Nanobody design against a DUF7587 domain-containing protein

The target is a DUF7587 domain-containing protein from Pinctada imbricata.

Target sequence: MNTVDNQDLSYEINNQYNDKFVYRLLNEMEMPEQGLKAKNPSASVSIQEHVENGSWGRPSQFISTAASFDALKQFATRSVSPRKRIVKIDLRKVEESTEAAVFDLTSKENRENYLTSEKAQNFARKFQEVLIRGYIPADCIEVISDEQVFRE

Starting nanobody, numbered sequentially along the chain: QVQLVESGGGLVQAGGSLRLSCAASGFTIFGHSVYWYRQAPGKEREWVAAIFNLFGSTRYADSVKGRFTISRDNAKNTVYLQMNSLKPEDTAVYYCNVIRDFPDTPPKEYWGQGTQVTVSA

Folding the sequences together gives this model.
Amino acid sequence: MNTVDNQDLSYEINNQYNDKFVYRLLNEMEMPEQGLKAKNPSASVSIQEHVENGSWGRPSQFISTAASFDALKQFATRSVSPRKRIVKIDLRKVEESTEAAVFDLTSKENRENYLTSEKAQNFARKFQEVLIRGYIPADCIEVISDEQVFRE
Amino acid sequence: QVQLVESGGGLVQAGGSLRLSCAASGFTIFGHSVYWYRQAPGKEREWVAAIFNLFGSTRYADSVKGRFTISRDNAKNTVYLQMNSLKPEDTAVYYCNVIRDFPDTPPKEYWGQGTQVTVSA
């Protein structure tokens, strides 16, 4: 039996397994009812620099998200925010908004294409990172309760 | 070097069908969202249909829903607009449009030169 191309099968599997959603732990300044905006939408920061440097890097045009809730939990344990607010983001709606571009680092091909260091590639894979450039409109965003976040 | 070329337009009677093609060269059309627009004489250009890159989902203007279908053939580097049950109101020059997104440079927008569709009563 011939193997299916991983890129094509990945898209079909993502739709089948609800991979159209990503998750973000909000900082205290973010107001999801207004949408989410990159810290510097006009920046030209590389994906490699954004991923490698995290919060210590310069403000970028990217909004970091995690493609799985389990990956988000690891990210959440490192947050200093006293309240953990998590949103669920509909990537189909994001893609259709034309105010954003999506760079899916859950793909090995994309990690190898955009990331040059082993550290960055391991980080993006472990956290199932999906980058959204620019702005996420509010109608793409659903706020998730703490009970919903921690049931699993 | 990047180019979009539309074809498949022509004259057709109301109720008929046409299939438009948008062939891309200088880049791979797979992985990019592709849009069809049209412009009738004396009117502003209007959006008709889209096929989006991540999930291949499609969207249509209300005026064409159920009659038009956008699709793509990655092997031929081409996007199609199948137009059925054509009406005189569909008479326009049809354009394909691609916005190429890059992580660290501004997006680049490309347009074809258009193909004329004329639907006679």
């Amino acid at each position: 039996m011939n193997t299916v191309d991983n890129q094509d099968l990945s898209y079909e599997i993502n739709n089948q397994y609800n991979d159209k959603f990503v998750y973000r732990l909000l900082n205290e300044m973010e107001m999801p009812e207004q949408g989410l905006k990159a810290k510097n939408p006009s920046a030209s920061v590389s994906i490699q620099e954004h991923v490698e440097n995290g919060s210590w890097g310069r403000p970028s045009q990217f909004i970091s998200t995690a493609a799985s809730f389990d990956a988000l939990k690891q990210f959440a344990t490192r947050s200093v925010s006293p309240r953990k607010r998590i949103v669920k983001i509909d990537l189909r709606k994001v893609e259709e908004s034309t105010e954003a571009a999506v760079f899916d680092l859950t793909s090995k091909e994309n990690r190898e294409n955009y990331l040059t260091s082993e550290k960055a590639q391991n980080f993006a894979r472990k956290f199932q990172e999906v980058l959204i450039r620019g702005y996420i409109p509010a109608d793409c965003i659903e706020v998730i309760s703490d009970e919903q976040v921690f049931r699993e | 070097q990047v180019q979009l070329v539309e074809s498949g337009g022509g004259l057709v009677q109301a109720g008929g069908s046409l299939r438009l093609s948008c062939a891309a060269s200088g880049f791979t059309i797979f992985g990019h969202s592709v849009y069809w627009y049209r412009q009738a004489p004396g009117k502003e250009r209007e959006w008709v249909a889209a096929i989006f890159n991540l999930f291949g989902s499609t969207r249509y203007a209300d005026s064409v829903k159920g009659r038009f279908t956008i699709s793509r053939d990655n092997a031929k580097n081409t996007v199609y607009l199948q137009m059925n049950s054509l009406k005189p109101e569909d008479t326009a020059v049809y354009y394909c449009n691609v916005i190429r997104d890059f992580p660290d440079t501004p997006p680049k927008e490309y347009w074809g030169q258009g193909t004329q569709v004329t639907v006679s009563a």

All structures and effects on binding described here were predicted by computer, not measured in a laboratory.

1. Predicted binding after swapping L54I in the binder's CDR2 and P103T and T105I in its CDR3 was reduced. Isoleucine and threonine branch close to the backbone, and removing a proline frees it, so both loops may have changed shape. Neither this design nor the start could be placed reliably on the target, however, so contacts offered no explanation.

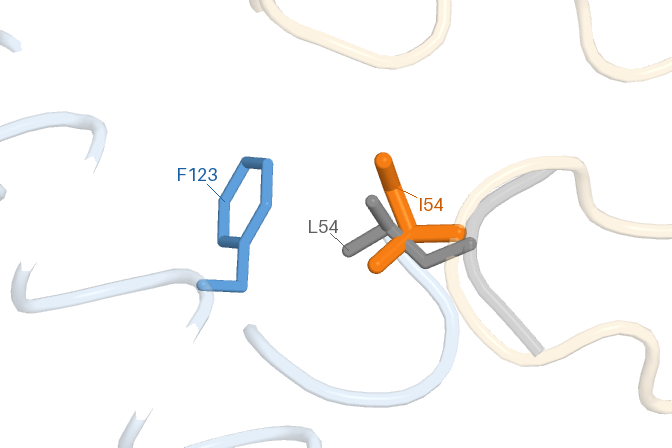
L54I near target F123, with the old binder laid onto the new pose; in all close-ups the old side chain is gray, the new one orange and target residues blue. The close-ups each come from a single predicted structure, whose polar contacts are dashed; only those that persist from model to model count as bonds in the text.

2. The prediction for N53D, in the binder's CDR2, placed it below the running best, still the starting sequence. The swap added a negative charge with almost no change in size. The docking remained uncertain, so the drop could not be traced to any target residue.

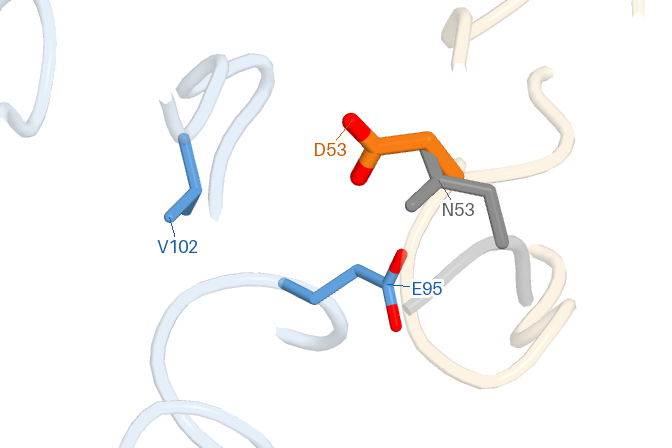
N53D with target E95 and V102.

3. All told, the F52L variant was expected to bind the target more weakly. This CDR2 position stayed hydrophobic but lost its aromatic ring. Again there was no dependable model of the complex to show why that mattered.

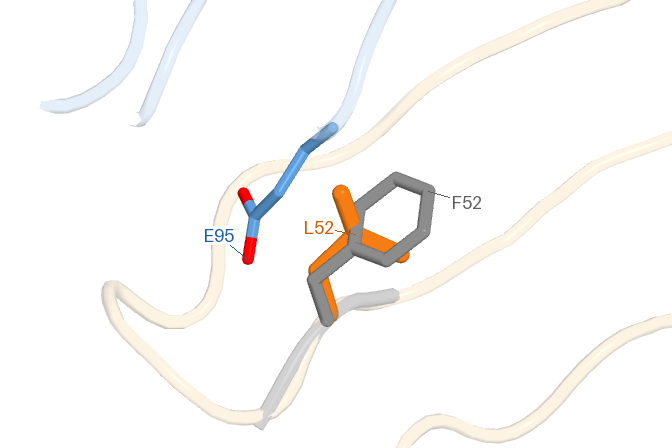
F52L beside target E95, with the old binder laid onto the new pose.

4. Modelled binding after I99R, in the binder's CDR3, improved greatly. The nanobody now settled into a defined position, with R99 hydrogen-bonding to the backbone of target T98, a loop residue. Arginine is long and carries donors that suit an exposed backbone carbonyl, whereas isoleucine's side chain has none, so this bond plausibly helped anchor the complex. I99R was carried forward.

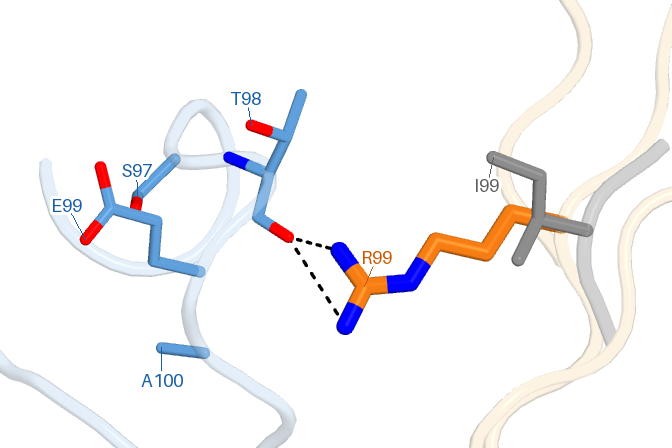
I99R with target S97, T98, E99 and A100.

5. F102L, also in CDR3, was computed to be about level with the running best. Binder F102 had hydrogen-bonded to target R133 through its own backbone, and leucine did the same. The ring was apparently dispensable for that contact, but with nothing gained, F102 stayed.

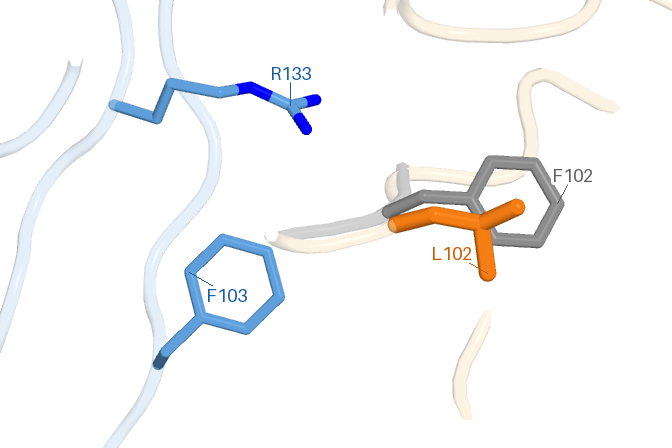
Binder F102L with target F103 and R133.

6. Taken together, N53D and S57N in CDR2 and F102V in CDR3 gave a variant predicted to bind far more weakly. Binder N53 had grazed target E95, S57 had grazed target R92 and E96, and F102 had held the backbone bond to target R133. Afterward the nanobody had no clear placement. Aspartate may have been repelled by E95, which would fit its poor showing in design 2, but the other swaps could also have contributed.

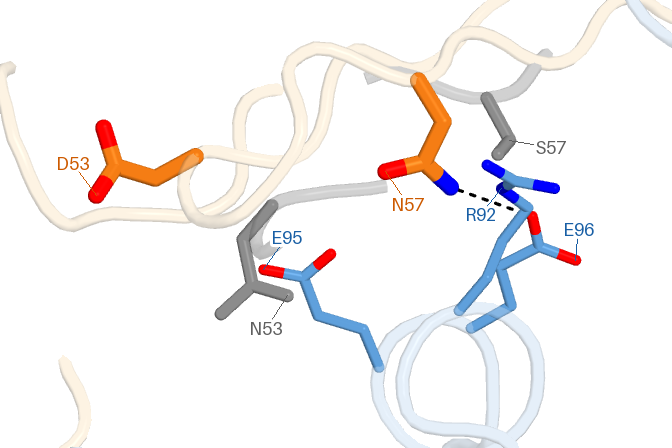
S57N and N53D with target R92, E95 and E96.

7. Computed binding after the CDR2 swaps F52N and S57Y fell sharply. Binder F52 had rested against the target's helical E95 and E96, while S57 lay at the fringe of target R92 and E96. The variant no longer docked convincingly. A ring can cover the nonpolar stems of glutamates, and its loss would also account for design 3, although a bulky tyrosine at 57 might equally have crowded the helix.

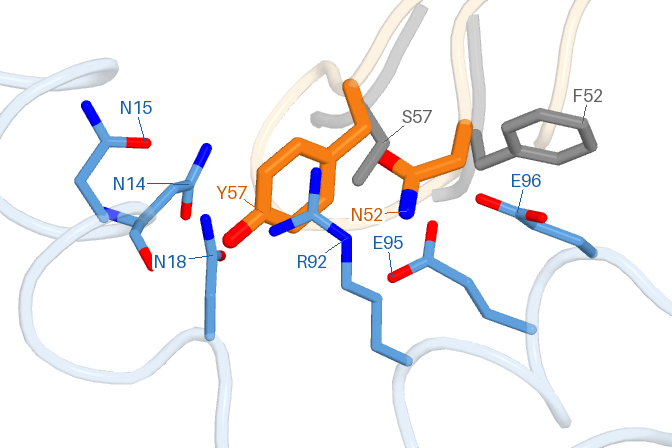
S57Y and F52N with target R92, E95 and E96, the variant laid onto the earlier design's pose.

8. The prediction for N53R with S57T, both in CDR2, put the pair far above the running best. The pose shifted, and glancing contacts became hydrogen bonds. Binder R53 bonded through its backbone to target E95 and through its side chain to the backbone of target V102, in a strand. Binder T57 bonded to target R92. Arginine's reach and positive charge probably suited this acidic neighborhood, though neither swap was tried alone. Both were kept.

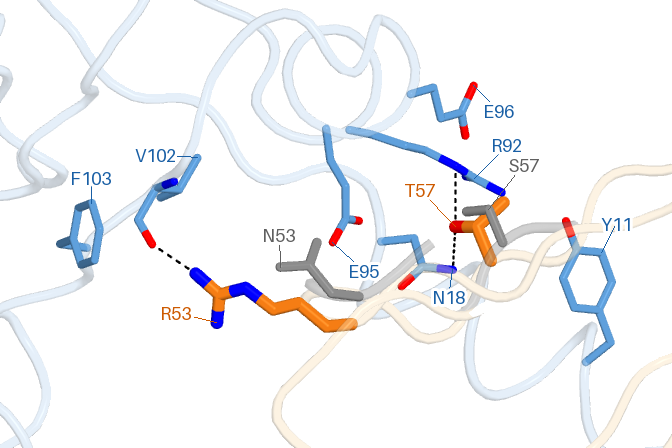
N53R and S57T with target R92, E95, E96 and V102.

9. Overall, the variant with S33T in CDR1, F52Y in CDR2 and E109Y in CDR3 was expected to bind more strongly. Binder Y52 preserved the ring packing on target E95 and E96. T33 lost serine's faint contact with E95, and Y109 brushed target T98, where the glutamate had made no lasting contact. The clearest gain lay elsewhere: as the pose adjusted, binder R99 packed against target T98 and added a hydrogen bond to the backbone of target A100. Better seating of R99 may explain the improvement, but no single swap could be credited. All three were carried forward.

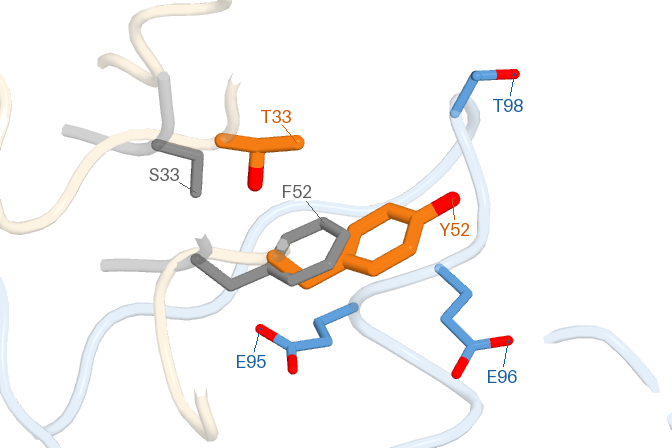
F52Y and S33T with target E95, E96 and T98.

10. Predicted binding after F55L in CDR2 and R99L in CDR3 was much reduced. Binder F55 had lain against target K20, L91 and R92. Leucine kept K20, R92 and the backbone bond to target E95, but lost L91, which binder L54 picked up in the shifted pose. Binder L99 gave up arginine's hold on target T98 and A100, and binder R59 ended up near the like-charged target R92. Position 99 had also fared badly with isoleucine, suggesting that it needed hydrogen-bond donors, though F55L may have shared the blame.

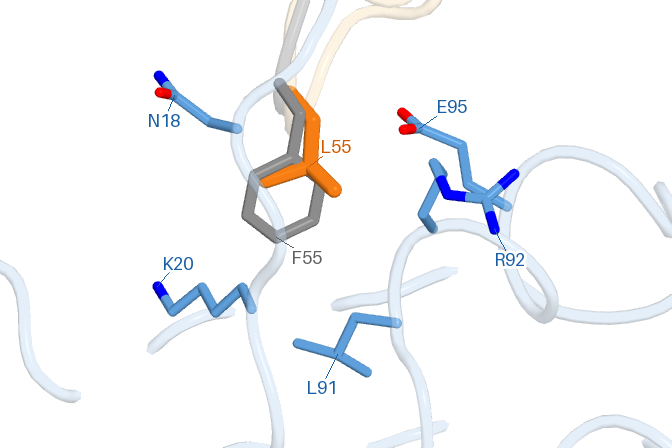
F55L with target K20, L91, R92 and E95, the old binder laid onto the new pose.

11. H32N in CDR1, with D101F and D104Y in CDR3, was modelled as far below the running best. Binder position 32 made no stable contact either way, and F101 packed on target A101 as the aspartate had. Y104 left target S44 for D5, S46 and I47. The pose moved: binder P103 traded target I47 for L9, and binder Y109 packed against and hydrogen-bonded to target E99. Meanwhile, binder R99 lost its packing on target T98 and its bond to A100. The larger rings may have pushed CDR3 out of place, at a cost the new contacts did not repay.

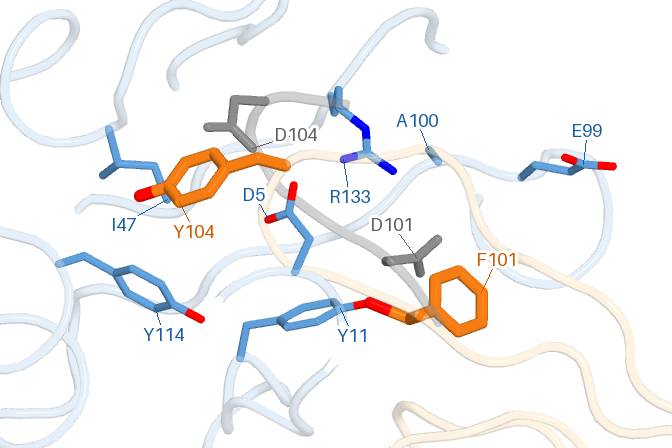
Binder D104Y and D101F with target D5, I47, A100 and Y114.

12. On its own, F55E in CDR2 gave a variant predicted to bind far more weakly. The binder's packing on target K20, L91 and R92 vanished, along with its backbone bond to target E95, and the glutamate only skimmed target N15 and E95. A nearby lysine and arginine might seem to invite an acid, but no salt bridge formed. The patch more likely wanted a hydrophobic surface against their long stems and L91.

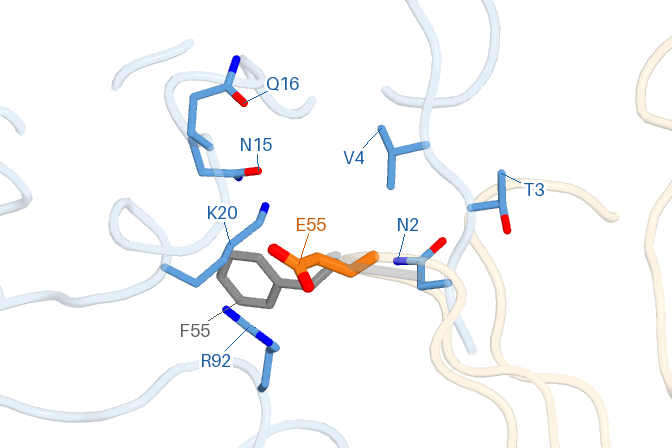
F55E with target N15, K20 and R92.

13. Modelled binding after R53M in CDR2 and D101S in CDR3 dropped steeply. Binder M53 lost the hydrogen bonds to target E95 and V102, retaining only a light touch on E95. Binder S101 merely grazed target A101 and F103, where aspartate had packed on A101. The pose shifted and binder L54 reached target L91, evidently without compensating. Methionine has much of arginine's length but lacks its charge and donors, suggesting that length was not enough, although D101S may have hurt too.

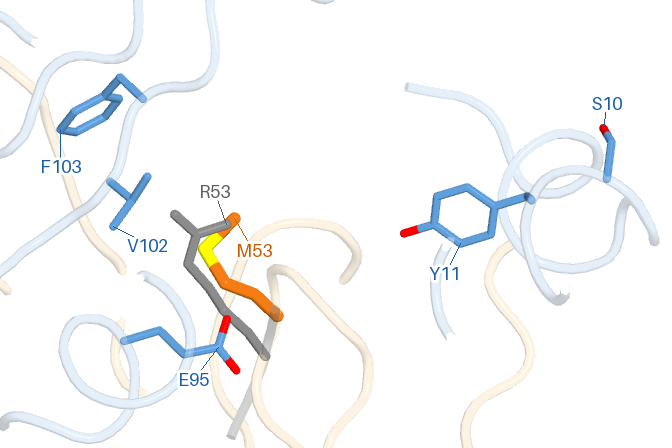
R53M with target E95, V102 and F103.

14. The calculation for P106S, in CDR3, left it roughly even with the running best. Proline and serine both made only marginal contact with target R133, so the proline's rigidity seemed to matter little here. The swap was not kept.

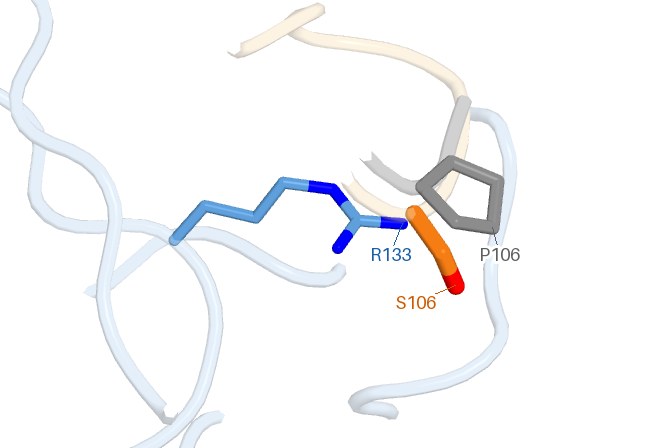
P106S with target R133.

15. On balance, the variant with D104T and P107E in CDR3 was expected to bind about as well as the running best. Binder T104 still packed on target S44 and added a backbone hydrogen bond to it. E107 formed a salt bridge with target R133, which proline had only brushed. But the pose shifted, and binder F55 lost its backbone bond to target E95. Gains in one loop may have been offset in the other, and neither swap was retained.

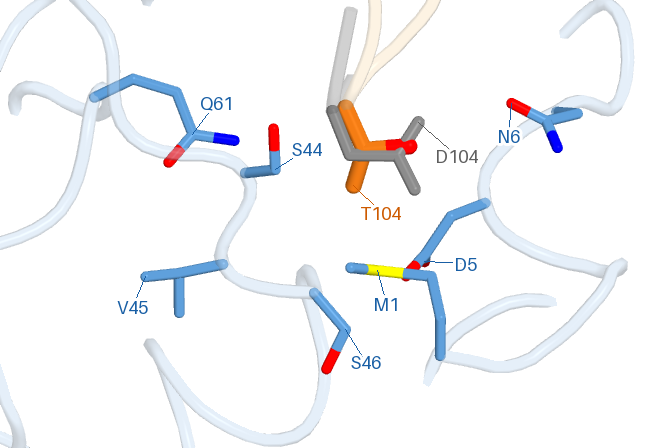
D104T with target S44, V45, S46 and Q61.

16. Computed binding after G26V and T28I, in CDR1, was essentially unchanged. Neither binder position held a persistent contact with the target before or after, so the added hydrophobic bulk apparently had nothing to pack against. These swaps were left out.

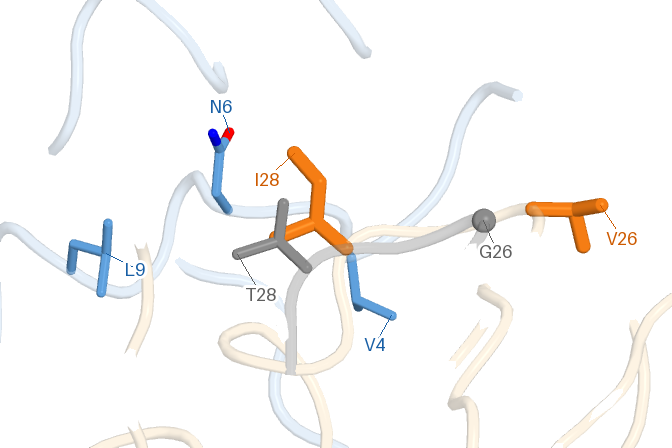
T28I and G26V with target V4, N6 and L9.

The best overall was design 9, carrying S33T, F52Y, N53R, S57T, I99R and E109Y. It was predicted to bind far better than the start, with a confidently modelled interface.

Final sequence: QVQLVESGGGLVQAGGSLRLSCAASGFTIFGHTVYWYRQAPGKEREWVAAIYRLFGTTRYADSVKGRFTISRDNAKNTVYLQMNSLKPEDTAVYYCNVRRDFPDTPPKYYWGQGTQVTVSA

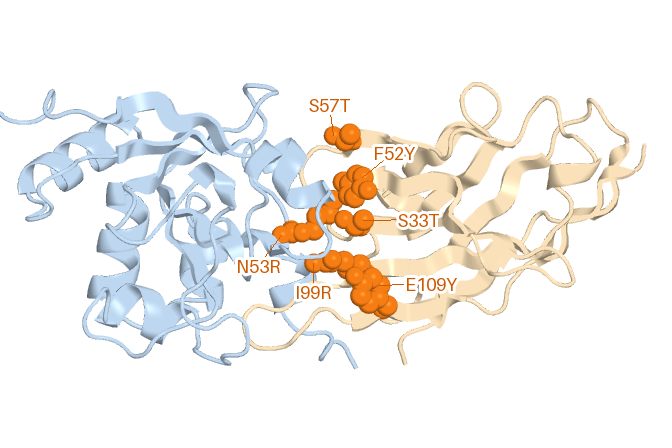
The final complex, with the target pale blue, the binder pale orange and side chains that differ from the start as orange spheres.

The predictions favored a binder that gripped the target's helix around E95 with CDR2 and the neighboring loops and strands with CDR3. They favored arginine at binder 99, donating hydrogen bonds to the backbone of target T98 and A100, and probably at 53, reaching the backbone of target V102. They also favored an aromatic ring at binder 52 against target E95 and E96, and phenylalanine at 55 against target K20, L91 and R92.

Unchanged residues carried the rest of the modelled interface. Binder L54 packed on target E95 and V102, and R59 formed a salt bridge with target E96. Binder P103 nestled among target I47, F62, F103 and Y114, while the backbones of P103 and T105 bonded to target R133. The compact binder residues D101 and D104 rested on target A101 and S44, respectively.

The predictions argued against an acid at binder 53 or 55, an aliphatic residue at 99, and loss of the ring at 52. Less certainly, since those swaps came in groups, they disfavored methionine at 53 and bulky rings at 101 and 104. The swaps F102L, P106S and G26V with T28I were tolerated but brought no predicted gain.